# Mutating a nanobody against a cupin barrel protein

The target is a Cupin 2 conserved barrel domain-containing protein from Gammaproteobacteria.

Target sequence: MTRQNRTINLCVTLLFCAPYSLAASSGQREVVLNNADVEVVRLTYPAGTESGMHTHTYDNRVVYFIKGGTLILIPEDSRKPSTKLLATDGQTLFLPATTHNVRNIGKMEVVILETELK

Starting nanobody, numbered sequentially along the chain: QVQLQESGGGLVQAGGSLRLSCAASGSTIGIITTGWYRQAPGKLRELVAAINEFGDTDYADSVKGRFTISRDNAKNTVYLQMNSLKAEDTAVYYCNAINQLTADPESYWGQGTQVTVSS

Predicted complex (target, then binder):
């Protein structure tokens, strides 16, 4: 029988309230086409969500912004600075393999069609 | 290849103003976002302001209302107008460009320009 009333989570009490962790939630990834030549995914990032650190292993990809917005590109190497991308609807990018986290730091949902070139 | 050169830094009294310039050369037609970043000693480089090829802008909360980013397409130059400067604005200011044609946004940083705000 668990006693919930004492802590927690309250967590604002003692001189050591349990620390609050503010982790960004994940966006959504939906594979829309996958064949021998390409994998096409739709990525949906509500405001404040992120991809998580991930690796694009194919050499190149095309990114098309169905809905643009403000993204921060966070490299795997924490010594390297993050960069801000202001994307607009209809923009197309050609990008190499990389390992990064992408976070939507804007107020609006960002929607991307990403085509990995096998 | 894109090369970025910052200029316009210097020593200024608190409450004063400076205008930084980021001049781009080389394969500039593919630049889609240019940003100003700053790094104080012992701190990580942080975002200050950004502008895209369509003129949309975004600002860090700490500089909103005091700093203005703008661009002059004829000169391939992005400016940061810094007004009402404070001691905490003291940093090396860097320019970064994201270029869709070269595919590596981390490759295009300027050398930096020092801004020092004295009380």
């Amino acid at each position: 029988m668990t006693r919930q009333n004492r802590t927690i989570n309250l967590c604002v009490t003692l001189l050591f309230c349990a620390p609050y962790s503010l982790a960004a939630s994940s966006g959504q990834r939906e594979v829309v086409l996958n064949n021998a030549d390409v994998e096409v995914v739709r990525l949906t990032y509500p405001a404040g969500t992120e991809s998580g650190m991930h690796t694009h292993t194919y050499d190149n990809r095309v990114v098309y912004f169905i809905k643009g917005g403000t993204l921060i590109l966070i490299p795997e190497d924490s010594r390297k600075p993050s960069t801000k991308l202001l994307a607009t609807d209809g923009q197309t990018l050609f990008l190499p393999a990389t390992t990064h986290n992408v976070r939507n730091i804007g107020k609006m949902e960002v929607v991307i069609l990403e085509t990995e070139l096998k | 290849q894109v090369q970025l050169q910052e200029s316009g830094g210097g020593l200024v009294q608190a409450g004063g103003s400076l205008r930084l310039s980021c001049a781009a050369s080389g394969s500039t037609i593919g630049i889609i976002t240019t940003g100003w970043y700053r790094q104080a000693p012992g701190k990580l480089r942080e975002l200050v302001a950004a502008i895209n090829e369509f003129g949309d802008t975004d600002y860090a909360d700490s500089v909103k209302g005091r700093f203005t980013i703008s661009r002059d397409n004829a000169k391939n130059t992005v400016y940061l107008q810094m007004n009402s400067l404070k001691a905490e604005d003291t940093a090396v200011y860097y320019c970064n460009a994201i270029n869709q044609l070269t595919a590596d946004p981390e490759s295009y940083w300027g050398q930096g320009t020092q801004v020092t705000v004295s009380s």

The interfaces are predicted and the changes in binding are computed from them, so nothing here is measured.

## D56M/Q100W

The binder's Asp56 in CDR2 grazes target Leu86 and Thr88, while its Gln100 in CDR3 brushes target Thr92, Leu93 and Phe94. With methionine and tryptophan in their places, computed binding goes down. The model cannot place this mutant reliably. Either larger side chain might crowd the target, and the starting design remains the parent sequence.

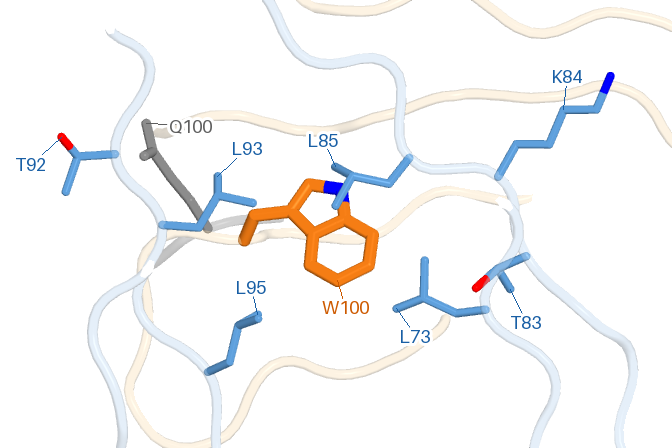
Q100W near target Thr92, Leu93 and Leu95, with the old side chain gray, the new one orange and target residues blue. Throughout, dashed lines are the polar contacts of just the one model drawn; only those that persist from model to model count as bonds in the text.

## E53Q

Glu53 in CDR2 makes only glancing contact with target Gln91. Changing it to glutamine leaves computed binding about where it was. The amide sits just as lightly against Gln91, so the charge seems to matter little in this pose. The mutation is not kept.

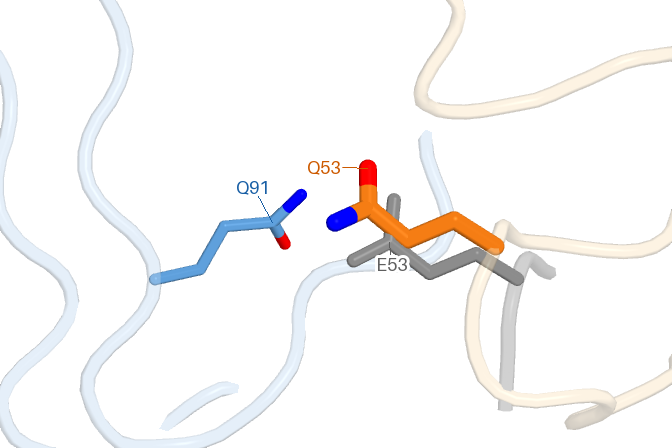
E53Q beside target Gln91.

## I29S/A103I

Ile29 in CDR1 has no lasting contact with the target, and Ala103 in CDR3 just reaches target Pro96. The serine and isoleucine mutant is more likely to bind, by the model, and becomes the parent sequence.

Ser29 stays off the interface, Ile103 only skims target Pro96 and Ala97, and binder Ala50 eases away from target Leu86. These contacts do not explain the gain, and neither mutation can be credited alone.

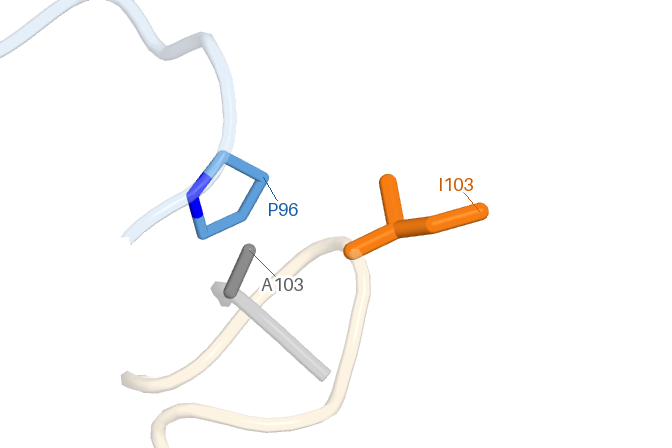
A103I near target Pro96, with the earlier binder laid onto the mutant's pose.

## T33S/T34M

In CDR1, Thr33 rests against target Leu85 and hydrogen-bonds to the backbone of Leu86, whereas Thr34 has no consistent partner. With serine and methionine here, computed binding drops sharply and no reliable pose emerges. Serine keeps the hydroxyl but lacks the methyl group that may help seat it. Met34 could also be disturbing the loop.

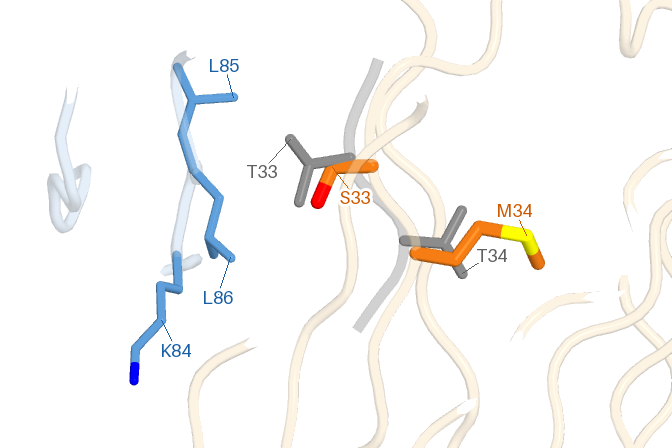
T33S/T34M opposite target Lys84, Leu85 and Leu86.

## T102S/D104N

In CDR3, Thr102 brushes target Pro96 and Asp104 forms a salt bridge with target Lys80. The mutant is less likely to bind, by the model.

Ser102 still brushes the proline, but neutral Asn104 has no steady partner. Binder Asn52 and Asp56 also lose their hydrogen bonds to target Thr88, and binder Gln100 stops packing against target Leu93. The cost may therefore be spread well beyond the salt bridge.

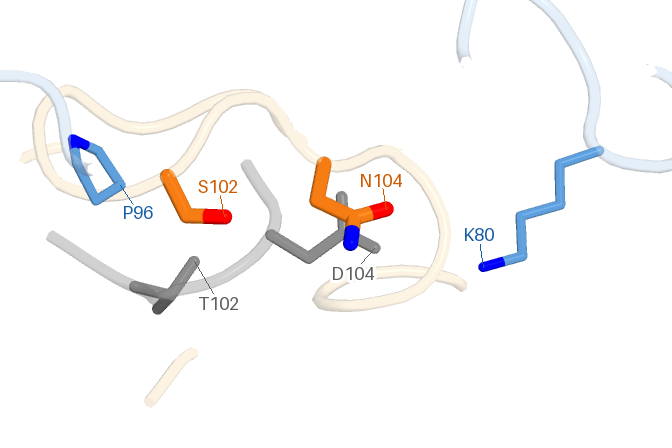
T102S/D104N with target Lys80 and Pro96.

## A50S

Ala50 in CDR2 lies just within reach of target Leu86. With serine there, computed binding goes down.

Ser50 packs against the leucine, and CDR3 gains contacts with target Phe94 and Lys80. However, CDR2 loses both hydrogen bonds to target Thr88 and its packing against Gln91. A hydroxyl is probably a poor neighbour for leucine, and the new contacts apparently do not compensate.

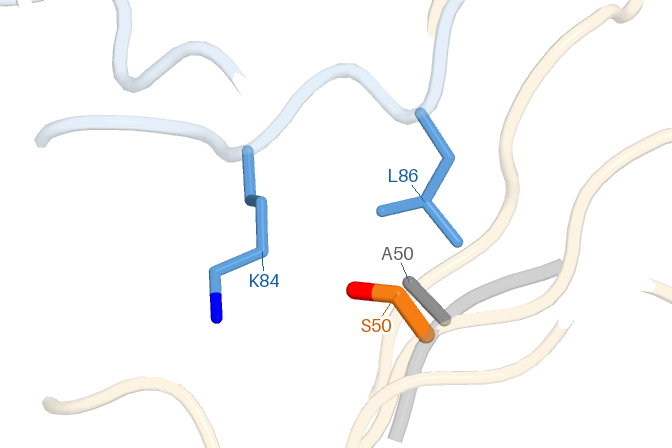
A50S near target Lys84 and Leu86.

## N52S/E106L

Binder Asn52 lies against target Leu86 and hydrogen-bonds to its backbone and to Thr88. Binder Glu106 rests on target Leu73 and Thr83. With serine and leucine, the mutant is about as likely to bind as the parent sequence, by the model, and is not kept.

Ser52 retains the packing without the hydrogen bonds, and Leu106 retains target Leu73. New contacts, including a hydrogen bond from binder Glu53 to target Gln91, may offset the losses.

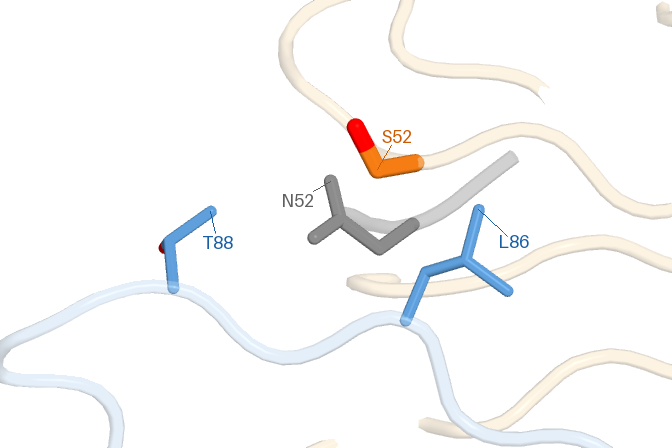
N52S beside target Leu86 and Thr88.

## D58Q

Asp58 in CDR2 makes a salt bridge with target Lys84 and leans on Leu86. Glutamine here sends computed binding far down, and the model finds no convincing pose. Because the mutation is made alone, it points to a real need at this position, most likely a negative charge facing the lysine, although glutamine's extra length may also hurt.

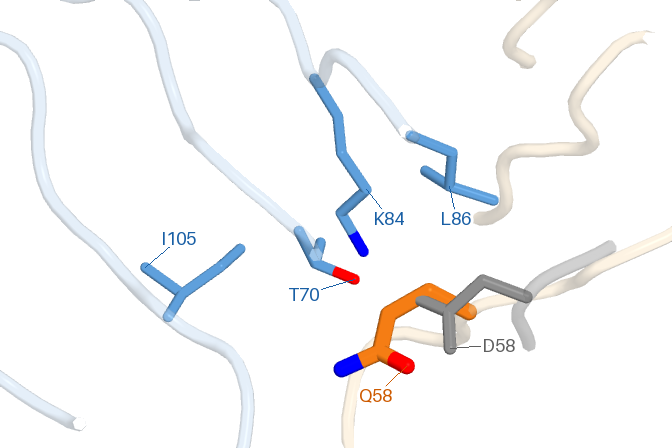
D58Q with target Thr70, Lys84, Leu86 and Ile105.

## N52I

Binder Asn52, with its packing against target Leu86 and its hydrogen bonds to Leu86 and Thr88, now becomes isoleucine. The mutant is much less likely to bind, by the model, and cannot be docked with confidence. Serine was tolerated alongside E106L without those bonds, so the likelier problem is a branched, nonpolar side chain pressed against the target's polar backbone.

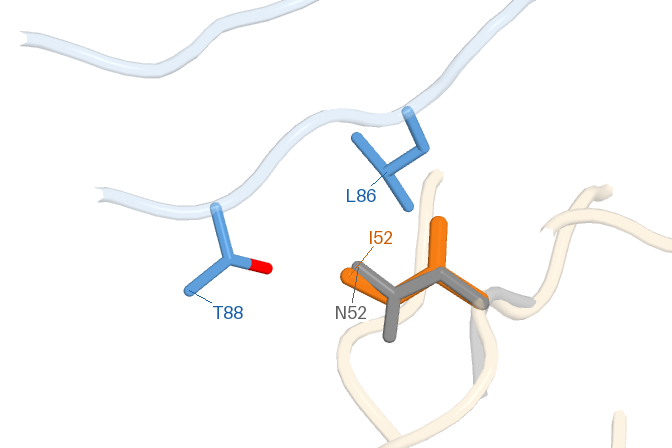
N52I laid onto the parent's pose, near target Leu86 and Thr88.

## F54K/D104K

Phe54 in CDR2 covers target Thr88 and Gln91, and Asp104 in CDR3 pairs with target Lys80. When both become lysine, computed binding goes up, and both mutations enter the parent sequence.

Lys54 packs against target Thr88, while Lys104 gives up the salt bridge and grazes target Pro96. Binder Ile32 gains packing with target Gln91, as do binder Thr33 and Ala50 with target Leu86. This closer fit may outweigh the lost hydrogen bonds to Thr88 and the lost contact between binder Ile98 and target Thr83. The two lysines' contributions cannot be separated.

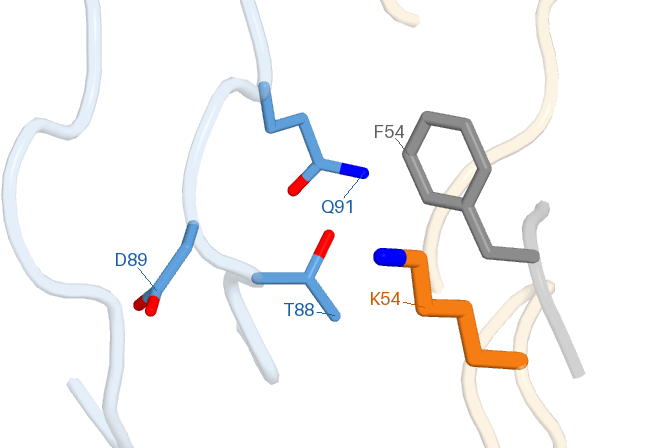
F54K with target Thr88, Asp89 and Gln91.

## I32L/I51E

Ile32 in CDR1 nestles among target Leu85, Gln91 and Leu93, while Ile51 in CDR2 hardly meets target Leu86. With leucine and glutamate, computed binding falls.

Leu32 keeps two partners but misses target Leu85, Glu51 remains marginal, and binder Asp58 loses its packing against target Lys84. Isoleucine's shape may fit better at 32, though a new charge at 51 could equally unsettle CDR2.

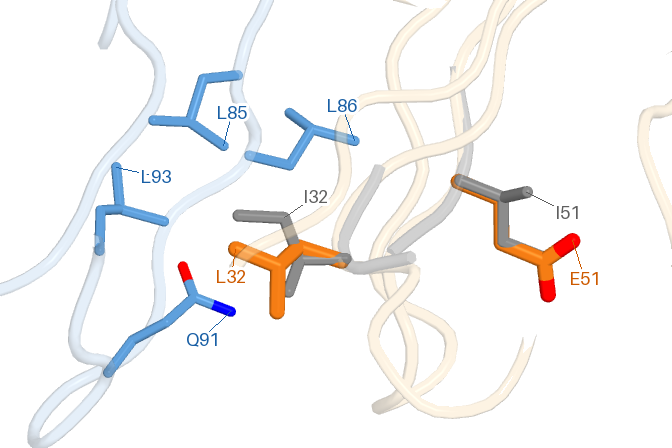
I32L/I51E with target Leu85, Leu86, Gln91 and Leu93.

## D58S/L101E

Binder Asp58 both packs and pairs its charge with target Lys84, whereas Leu101 in CDR3 has no settled contact. The serine and glutamate mutant is far less likely to bind, by the model, and has no dependable pose. Losing the salt bridge would fit the D58Q result, but Glu101 may add its own penalty.

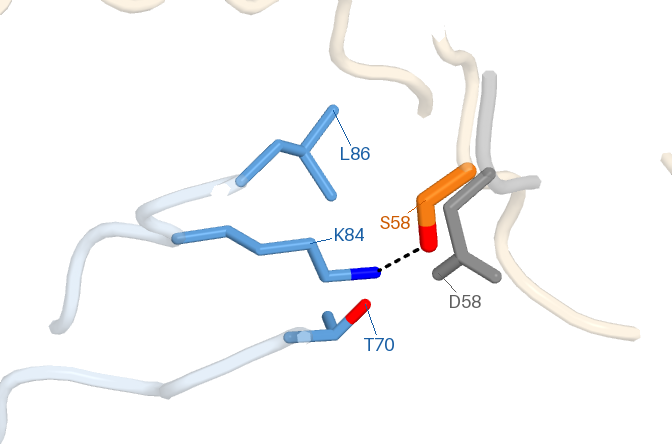
D58S near target Thr70, Lys84 and Leu86.

## L101V

Binder Leu101, which has no regular partner on the target, is shortened to valine. Computed binding goes up, and this mutant becomes the parent sequence. Val101 packs against target Phe94. Its β-branched side chain favors an extended backbone, which may help CDR3 lie along that target strand and would explain how a smaller residue makes more contact.

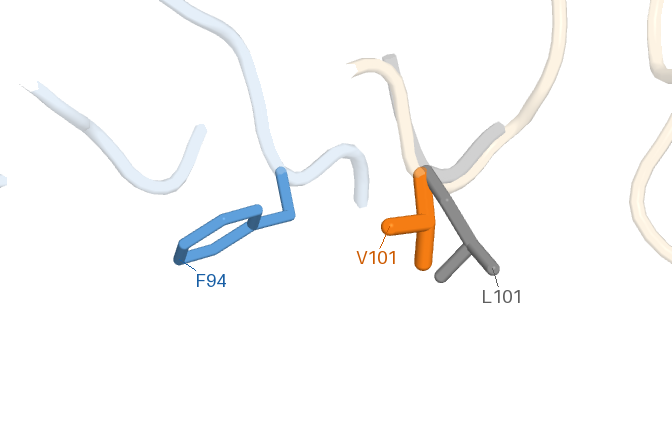
L101V beside target Phe94.

## K54E

Binder Lys54 rests on target Thr88. Reversing its charge with glutamate drives computed binding steeply down.

Glu54 still reaches the threonine, but binder Glu53 loses its hydrogen bond to it, and binder Thr102 loses a backbone hydrogen bond with target Phe94. Since both phenylalanine and lysine are accommodated here, the likely trouble is negative charge near binder Glu53 and Asp56 and target Asp89.

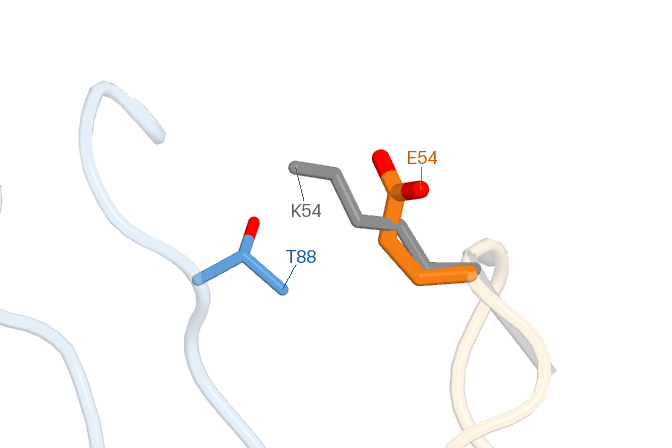
K54E beside target Thr88.

## I32T/I103W

Binder Ile32 contacts target Leu85, Gln91 and Leu93, and binder Ile103 now lies against target Phe94. With threonine and tryptophan, the mutant is much less likely to bind, by the model.

Trp103 keeps its partner, but Thr32 loses both leucines, and binder Glu53 loses its hydrogen bond to target Gln91. The missing hydrophobic packing is a plausible cause, though the tryptophan cannot be cleared.

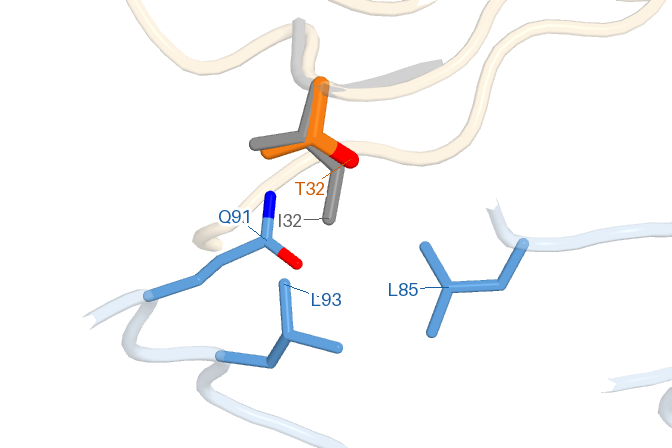
I32T among target Leu85, Gln91 and Leu93.

## N52K/D58V

In CDR2, Asn52 holds target Leu86 through packing and a bond to its backbone, and Asp58 pairs with target Lys84. With lysine and valine, computed binding plunges and the pose becomes uncertain. Either mutation could suffice, since one puts a long side chain where shorter ones fit and the other removes the target lysine's counter-charge.

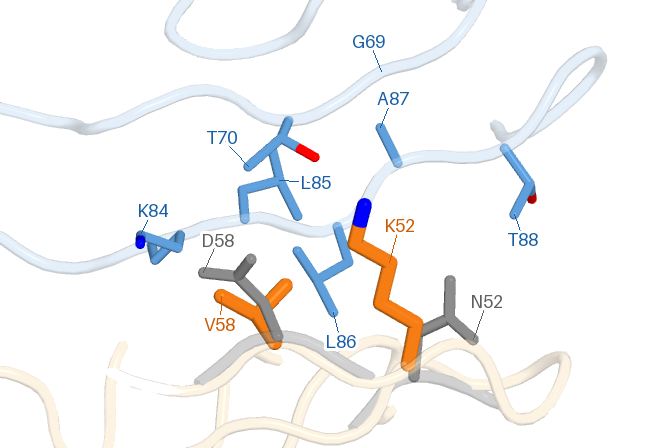
N52K/D58V laid onto the parent's pose, along target Lys84 to Thr88.

## T33V

Binder Thr33 packs against target Leu85 and Leu86 and hydrogen-bonds to the latter's backbone. Valine swaps its hydroxyl for a methyl, and computed binding goes far down.

Val33 still contacts both leucines but cannot make that bond. Binder Ile32, Glu53 and Gln100 also lose contacts with target Leu85, Thr88 and Thr92, respectively. With the shape nearly unchanged, the hydroxyl appears to hold the wider interface in register.

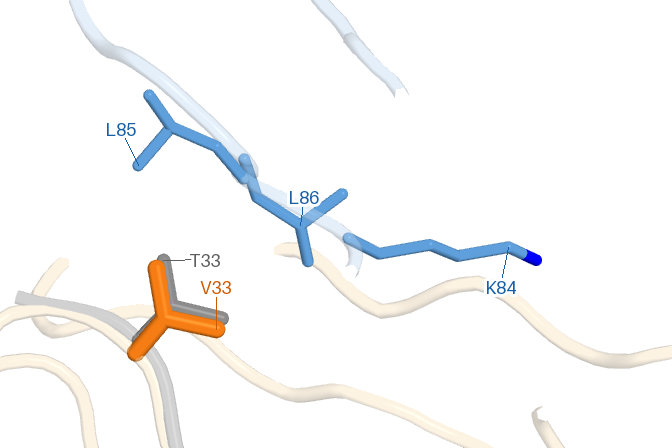
T33V opposite target Lys84, Leu85 and Leu86.

## D58P/S107T

Binder Asp58 is salt-bridged to target Lys84, and Ser107 in CDR3 skims target Thr83. The proline and threonine mutant is far less likely to bind, by the model, which cannot settle on a pose. Proline removes the charge and may distort the backbone. That fits the other mutations at 58, although S107T is not tested separately.

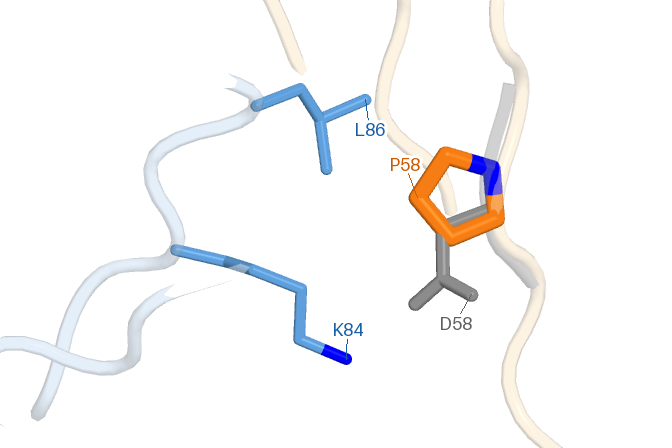
D58P laid onto the parent's pose, near target Lys84 and Leu86.

## T102V/E106Y

Binder Thr102 shares a backbone hydrogen bond with target Phe94 and packs against Pro96. Binder Glu106 only grazes target Pro96, Ala97 and Thr98. With valine and tyrosine, computed binding falls a long way.

Tyr106 packs against target Leu73, Leu95 and Pro96, but Val102 loses both interactions and merely brushes Phe94. Valine has the same backbone groups as threonine, so the lost bond suggests that one or both mutations shift the loop.

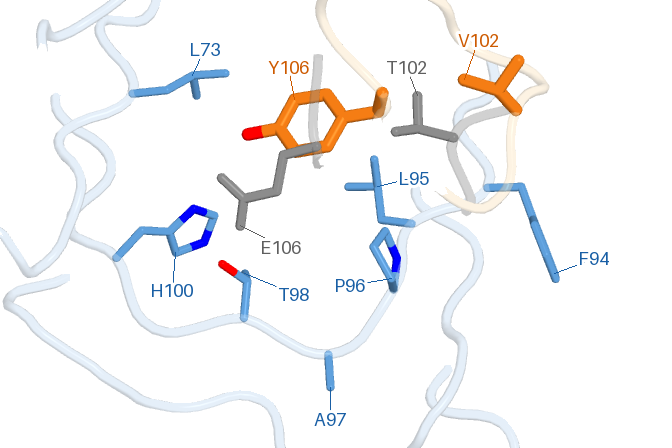
T102V/E106Y with target Leu73, Phe94, Leu95 and Pro96.

## The design with I29S/F54K/L101V/A103I/D104K

The best design is the one reached with L101V. It is far more likely to bind than the starting nanobody, by the model, although confidence in its predicted interface is only moderate.

Final sequence: QVQLQESGGGLVQAGGSLRLSCAASGSTSGIITTGWYRQAPGKLRELVAAINEKGDTDYADSVKGRFTISRDNAKNTVYLQMNSLKAEDTAVYYCNAINQVTIKPESYWGQGTQVTVSS

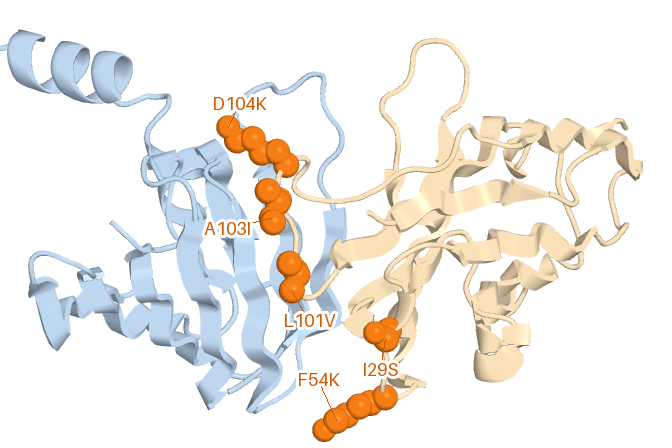
The final complex, with the target pale blue, the binder pale orange and the side chains that differ from the start as orange spheres.

## What this target wants from a binder

The predictions favor a binder that engages two target strands. Along target Thr83 to Leu86, binder Thr33, Tyr37 and Asn52 hydrogen-bond to the backbone, and Asp58 pairs with target Lys84. The clearest preferences are threonine at 33, aspartate at 58 and a small polar residue at 52. Alanine is favored over serine at 50, and isoleucine seems to suit 32, where it spans target Leu85 and Leu93. Framework Tyr37, Arg45, Leu47 and Trp109 all make contacts, but their importance is untested.

Along target Thr92 to Pro96, the model favors a CDR3 that pairs with the backbone of target Phe94 through binder Gln100 and Thr102, with hydrophobic Val101 and Ile103 packed against that same residue. At binder position 54, beside the target's Thr88 loop, lysine is strongly preferred to glutamate.

The predictions argue against removing the charge at 58 or the hydroxyl at 33, adding bulk at 52, or placing an acid at 54. They also caution against trusting new contacts alone, since added packing can come with lower computed binding when existing hydrogen bonds are lost.